The target is an excisionase from Cyanophyceae.

Target sequence: MSYLKALPTNQPTVGIENKLLLTLKEVQALTGLSRETLREAIASGQLKAAIVGKAWRVKRKDLEEYIENL

Starting minibinder sequence: SEAEAFRPLKAAAESAIAVLSELERKGELDRLSPESAREVIRAMRKLLRPPTMAEAEEAYRLIKKAQPLVGESMAEELDVVMLRIRQLKREMAQ

Backbone model:
């Protein structure tokens, strides 16, 4: 009975276009910008980013702001 | 300041050296040769003390060359090192 109540969700799989926290590789896929360009943008402060675990991550809204200000 | 930029660079280099050394030991370097891995590690070890501009630039060059030859998890760690080198170089140039 409990198994039936835990039926698989019909919610769509979250794709890259719906993720809120992005890797640099995902930012490249969304924007077409080179990895070098993204590193420079983060280093200069133009693109906000944070280290989460052992890697840079970019919030989607900060990416949108960066793109808007280009 | 240079000191504020150096501390996170040192931390990033320590982590990247540890991971890359372990990958070399396990034979899990993907397309990167053991010789190239050791060359990158030697260059990153110079980042464990305040580097000269030349040392920072050489480390950046070698890491950038190696990055497409390693797995994505390692490539992400190398992004952190390269970005921190850029931040330090900006402070050194002021």
């Amino acid at each position: 009975m409990s198994y039936l109540k835990a039926l698989p969700t019909n919610q769509p799989t979250v794709g890259i276009e719906n993720k809120l926290l992005l890797t640099l590789k995902e930012v490249q896929a969304l924007t077409g910008l080179s990895r070098e360009t993204l590193r420079e943008a983060i280093a200069s402060g133009q693109l906000k980013a944070a280290i989460v675990g052992k890697a840079w991550r970019v919030k989607r809204k900060d990416l949108e702001e960066y793109i808007e200000n280009l | 300041s240079e000191a504020e930029a150096f501390r996170p660079l040192k931390a990033a280099a320590e982590s990247a050296i540890a991971v890359l050394s372990e990958l070399e030991r396990k034979g899990e370097l993907d397309r990167l040769s053991p010789e190239s891995a050791r060359e990158v590690i030697r260059a990153m070890r110079k980042l464990l003390r305040p580097p000269t501009m030349a040392e920072a630039e050489e480390a950046y060059r070698l890491i950038k060359k190696a990055q497409p030859l390693v797995g994505e998890s390692m490539a992400e760690e190398l992004d952190v090192v390269m970005l921190r080198i850029r931040q330090l170089k900006r402070e050194m140039a002021q």

Every structure here is predicted, and every effect comes from a computed assessment of the interface rather than a measurement.

## Design 1: K64N, R86P

We begin with K64N in the binder's third helix and R86P in its fourth, a pair predicted to be harmful. Arg86 forms salt bridges with the target's Glu36 and Glu40, whereas proline makes no lasting contact and may distort the helix. Position 64 only grazes the target either way. The starting sequence remains our parent, the best design so far and the one we build on.

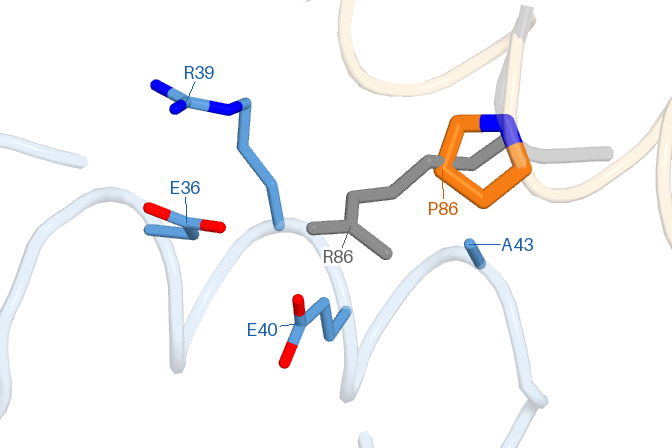
R86P near target Glu36, Arg39, Glu40 and Ala43, with the old side chain gray, the new one orange and target residues blue. Dashes in these pictures mark polar contacts in a single prediction; the text follows the consensus of the predictions, so the two can differ.

## Design 2: E72F, E77V

With E72F and E77V, both in helix 4, predicted affinity decreases sharply. In the parent, Glu72 pairs with the target's Arg35, and Glu77 with its Lys54. Hydrophobic side chains cannot supply those charges, which may be why no reliable binding arrangement emerges.

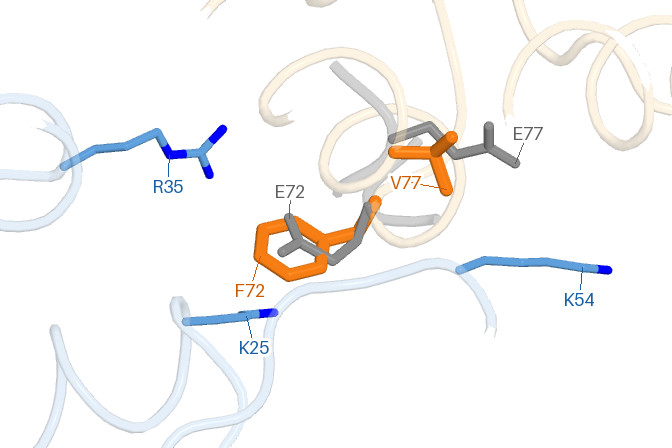
E72F and E77V with target Lys25, Arg35 and Lys54.

## Design 3: K64D, E77Q, R84F

The combination of K64D, E77Q and R84F is predicted to be harmless, leaving things about level. Asp64 gains a salt bridge to target Arg39 but sits near the like charge of target Glu36. Gln77 still touches the target's Lys54, without the charge pairing. Phe84 keeps arginine's contact with target Trp56 and adds neighbouring Ile51. Gains and losses may cancel, and we keep the parent.

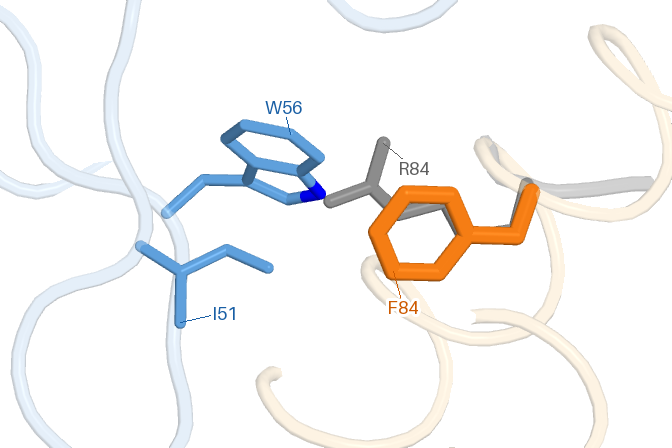
R84F beside target Ile51 and Trp56.

## Design 4: Q67D, L83Y

Next come Q67D and L83Y, predicted to be very damaging. The parent's Gln67, in helix 3, hydrogen-bonds to target Arg39, while Leu83, in helix 4, rests against the target's Ile42, Ala43 and Trp56. Tyrosine may be too large for that hydrophobic patch, though the variant cannot be placed well enough to tell.

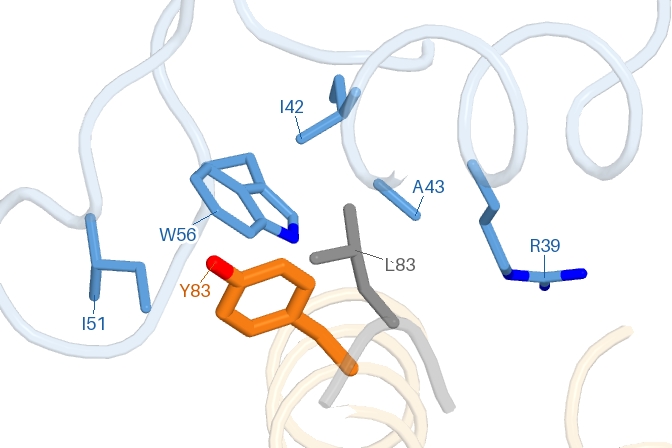
L83Y among target Arg39, Ile42, Ala43 and Trp56.

## Design 5: Y60R, A75Q, D79W

Predicted affinity decreases greatly with Y60R, A75Q and D79W. In the parent, Tyr60 of helix 3 hydrogen-bonds to target Glu36, and Ala75 is peripheral. Asp79, in helix 4, lies against the target's Leu24 and bridges its Arg35 and Arg39. The variant has no dependable placement, plausibly because a bulky neutral ring cannot satisfy those arginines.

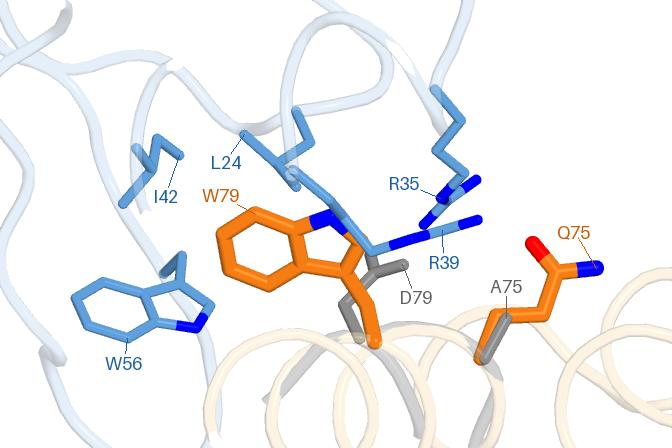
D79W and A75Q overlaid on the parent's pose, near target Leu24, Arg35 and Arg39.

## Design 6: Q67M, D79Y

Pairing Q67M with D79Y is predicted to be very harmful. Both original side chains engage the target's Arg39, Gln67 by a hydrogen bond and Asp79 by a salt bridge. Removing these polar partners together could explain why the binder's position becomes uncertain.

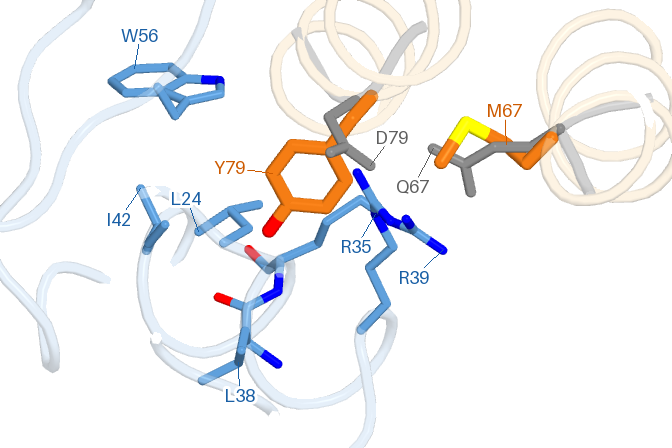
D79Y and Q67M superimposed on the parent's pose, with target Leu24, Arg35 and Arg39.

## Design 7: L83K, R90A

Now take L83K and R90A: predicted affinity decreases steeply. Lysine brings a charge to where Leu83 meets the target's hydrophobic patch, and alanine removes the long side chain that reaches target Ser44. Burying that charge is a likely cost, but we have no trustworthy complex to inspect.

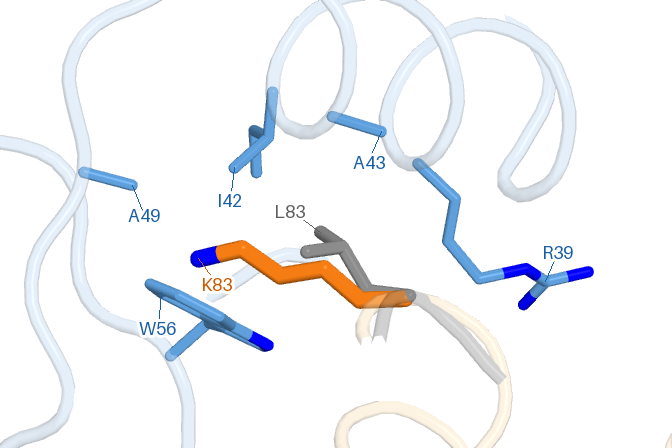
L83K mapped onto the parent's pose, beside target Ile42, Ala43 and Trp56.

## Design 8: Q67Y, E77V, R84W

Together, Q67Y, E77V and R84W are predicted to be severely damaging. The original residues contact the target's Arg39, Lys54 and Trp56, respectively, and the new contacts cannot be assigned. Design 3 tolerates a neutral residue at 77 and a ring at 84, so the trouble may lie in these particular shapes or in losing Gln67.

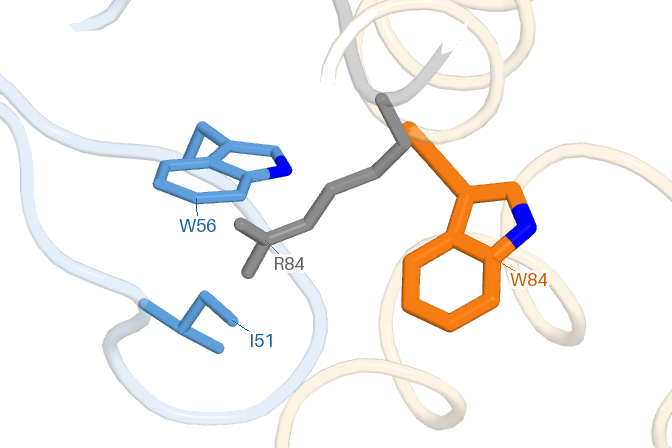
R84W next to target Ile51 and Trp56.

## Design 9: K64I, E76L, D79R

K64I, E76L and D79R bring a large decrease in predicted affinity. Lys64 has little contact to lose, but Glu76, in helix 4, pairs with target Arg57. Arg79 would also put a positive charge beside the target's Arg35 and Arg39. Repulsion is a reasonable suspect, although the binder's placement is unresolved.

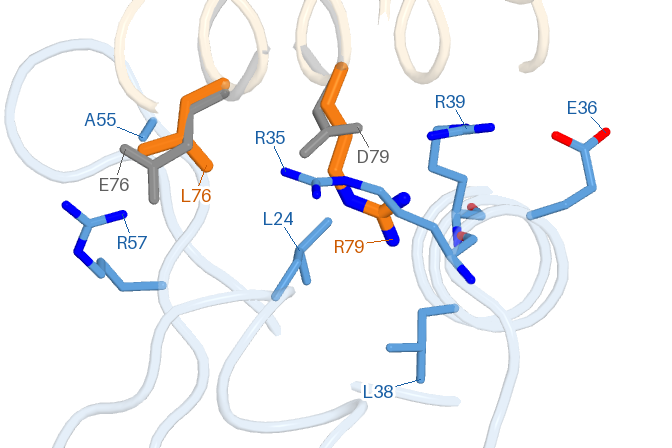
D79R and E76L overlaid on the parent's pose, with target Arg35, Arg39, Ala55 and Arg57.

## Design 10: E72R, E76P, D79E

The set E72R, E76P and D79E is predicted to be strongly harmful, and yields no convincing complex. Position 79 keeps its charge on a longer side chain. However, Arg72 reverses the charge facing target Arg35, and Pro76 removes the partner of target Arg57 while probably straining helix 4. We cannot separate these effects.

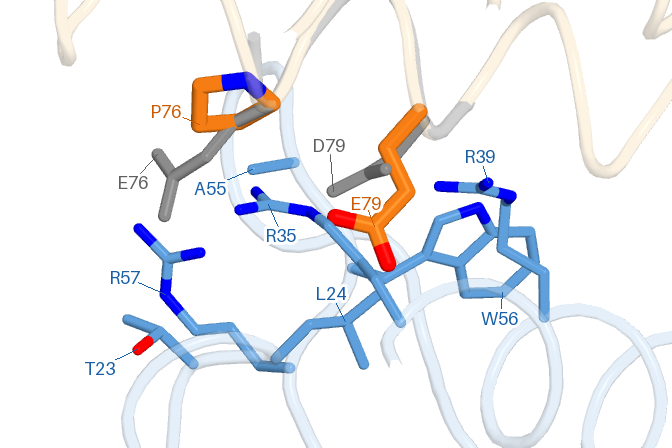
D79E and E76P set on the parent's pose, near target Leu24, Arg35, Arg39 and Arg57.

## Design 11: Y60A, E76Q, D79L

When the replacements are Y60A, E76Q and D79L, predicted affinity decreases markedly. The binder gives up the ring that meets target Glu36 and acids that pair with target Arg57, Arg35 and Arg39, and it finds no clear position. Leucine branches much as aspartate does, so the missing charge at 79 may matter more than shape.

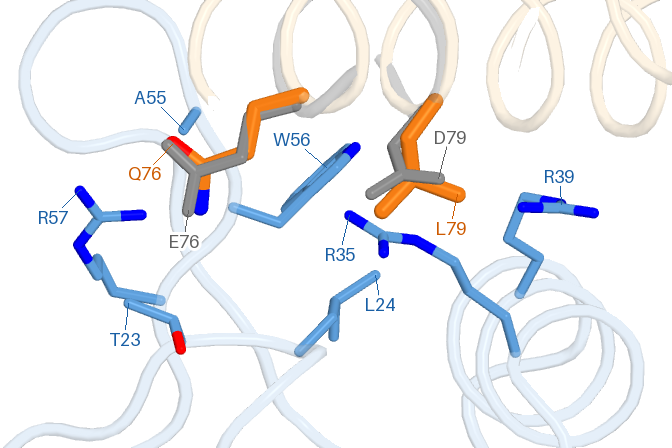
D79L and E76Q placed on the parent's pose, with target Leu24, Arg35, Arg39 and Arg57.

## Design 12: Y60Q, D79N, L83K

Y60Q, D79N and L83K are predicted to be highly damaging. Besides dropping the tyrosine next to target Glu36, they neutralize the acid between the target's arginines and bring a charge to its hydrophobic patch. Any of these could contribute, and the modelled arrangement is too uncertain to say more.

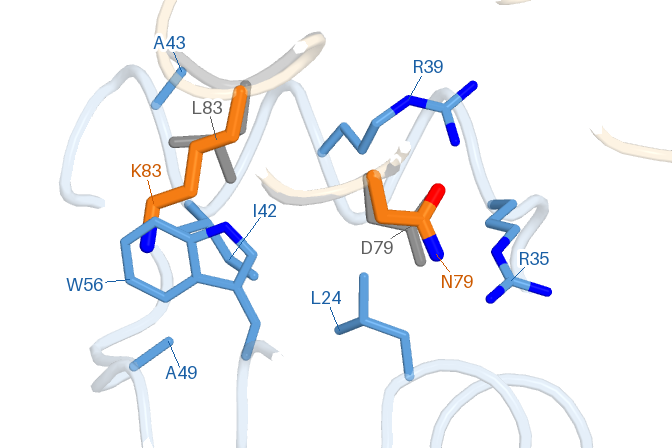
L83K and D79N superimposed on the parent's pose, near target Arg35, Arg39, Ile42 and Trp56.

## Design 13: L83E, R86H

For L83E with R86H, predicted affinity decreases. Glu83 still reaches the target's Ala43 and Trp56 but loses Ile42, consistent with that patch preferring a nonpolar partner. His86 lacks arginine's salt bridges and only brushes target Ala43. The binder's Tyr60 also lets go of target Glu36.

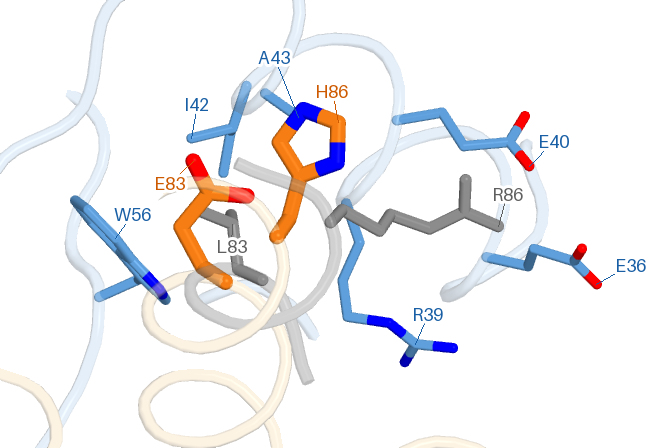
L83E and R86H with target Glu36, Glu40, Ile42, Ala43 and Trp56.

## Design 14: Q67I, K89M

Here Q67I joins K89M, and the pair is predicted to be harmful. Isoleucine cannot make glutamine's hydrogen bond to target Arg39, and the binder's Arg86 loses its salt bridge to target Glu36. Position 89, in helix 4, has no persistent target contact in either form, making Q67I the likelier cause.

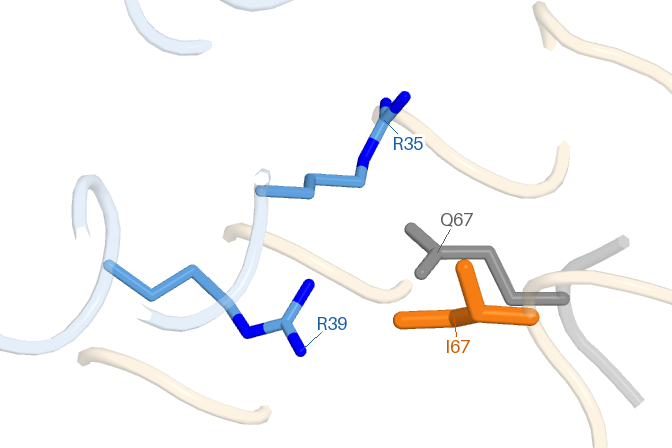
Q67I near target Arg35 and Arg39.

## Design 15: K64H, V80D

Combining K64H with V80D is predicted to be very helpful. His64, like the lysine before it, only skims the target. In helix 4, Val80 lies against the target's Ala55 and Trp56, whereas Asp80 contacts its strand residues Ile51 and Trp56 and hydrogen-bonds to the tryptophan. That bond is the most plausible source of the gain, though neither replacement is tested alone. The gain comes even though the binder's Glu77 loses its salt bridge to target Lys54. Both replacements carry forward into the new parent.

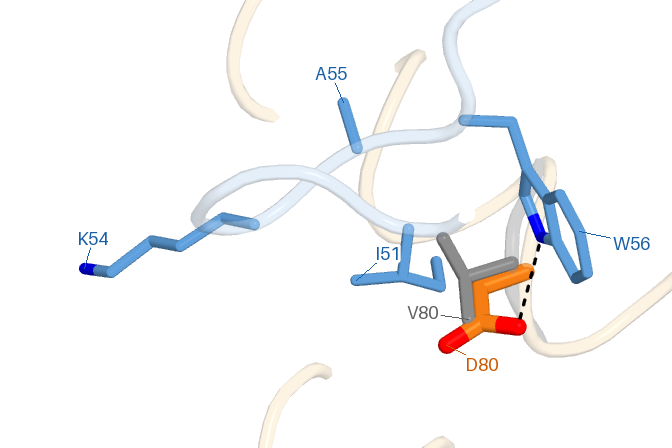
V80D with target Ile51, Lys54, Ala55 and Trp56.

## Design 16: L83Q, R86D

Adding L83Q and R86D to this parent decreases predicted affinity sharply. The binder sits differently, and neither new residue holds on to the target. Glutamine probably suits the hydrophobic patch less well than leucine, and in the old arrangement Asp86 would face the like charges of target Glu36 and Glu40. We keep neither replacement.

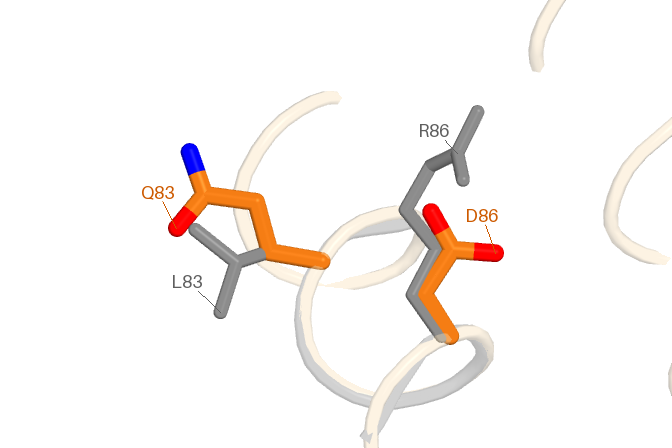
L83Q and R86D, with the parent overlaid on the variant's pose.

## Design 17: E76Q, L83V, R86L

With E76Q, L83V and R86L, predicted affinity increases. Gln76 stays against target Ala55 but gives up the salt bridge to Arg57. Val83 keeps the target's Ala43 and Trp56, exchanging Ile42 for Arg39. Leu86 trades arginine's salt bridges for close contact with the target's Arg39, Glu40 and Ala43. Elsewhere, Glu77 regains its pairing with target Lys54, while Arg90 loses one with target Glu40.

Charged side chains have nonpolar stems, and a better fit against those on the target's helix may outweigh the lost charge pairs. The credit belongs to the whole set, and this design becomes the parent.

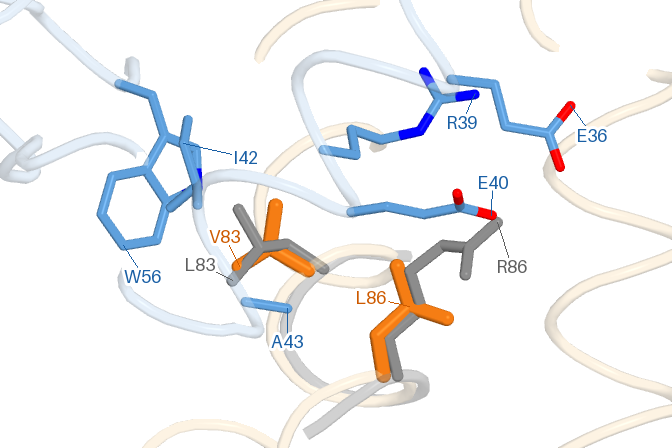
L83V and R86L beside target Arg39, Glu40, Ala43 and Trp56.

## Design 18: E77Y, D79K, M82V

The replacements E77Y, D79K and M82V are predicted to be very damaging. Tyr77 hardly reaches target Lys54, and Val82 loses methionine's contact with target Arg39. Lys79 pairs with the target's Glu36 in place of its arginines, yet remains near the positive Arg39. The binder shifts, perhaps in response to this charge reversal, and its Gln67 loses the hydrogen bond to that arginine. The parent stands.

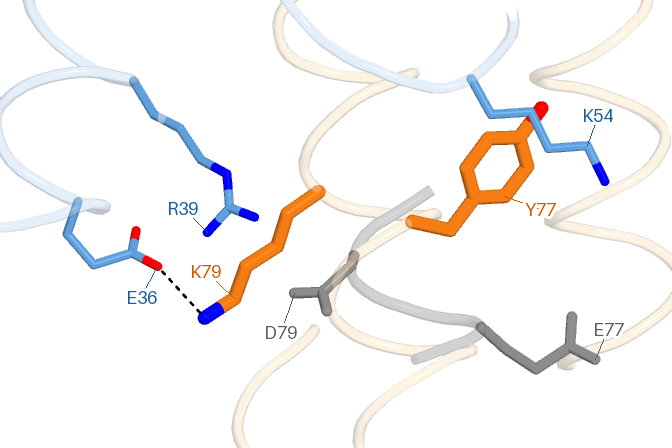
D79K and E77Y near target Glu36, Arg39 and Lys54, with the parent overlaid on the variant's pose.

## What the predictions favor

The best of the series is design 17, which carries K64H, E76Q, V80D, L83V and R86L. Its interface is modelled with confidence, and its predicted affinity is far above that of the start.

Final sequence: SEAEAFRPLKAAAESAIAVLSELERKGELDRLSPESAREVIRAMRKLLRPPTMAEAEEAYRLIHKAQPLVGESMAQELDDVMVRILQLKREMAQ

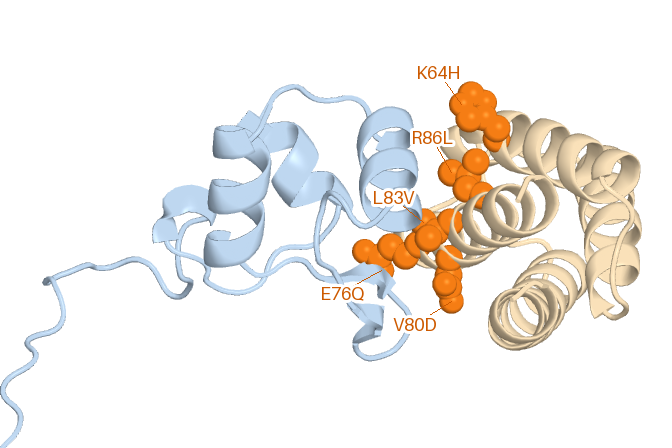
The whole final complex, with the target pale blue, the binder pale orange and side chains that differ from the start as orange spheres.

So what does this target want? The predictions favor an interface carried by the binder's fourth helix, supported from the third by Gln67's hydrogen bond to target Arg39. They favor acids at binder positions 72 and 79, with Glu72 meeting the target's Arg35 and Asp79 bridging its Arg35 and Arg39. Every design that replaces Asp79 fares far worse, although each also changes something else.

Around the target's Trp56, the preferred binder offers a hydrogen-bonding aspartate at 80 and a modest aliphatic side chain, valine or leucine, at 83. Met82 and Leu86 lie along the target's helix, and Gln87 and Arg90 extend that contact. There is some freedom too: in suitable combinations, position 64 varies, 76 and 77 accept glutamine, and 84 accepts phenylalanine, so not every salt bridge is needed.

With the caution that these replacements come in groups, the predictions argue against proline in helix 4, neutral or positive residues at 72 and 79, polar, charged or aromatic residues at 83, an acid at 86, and giving up the glutamine at 67.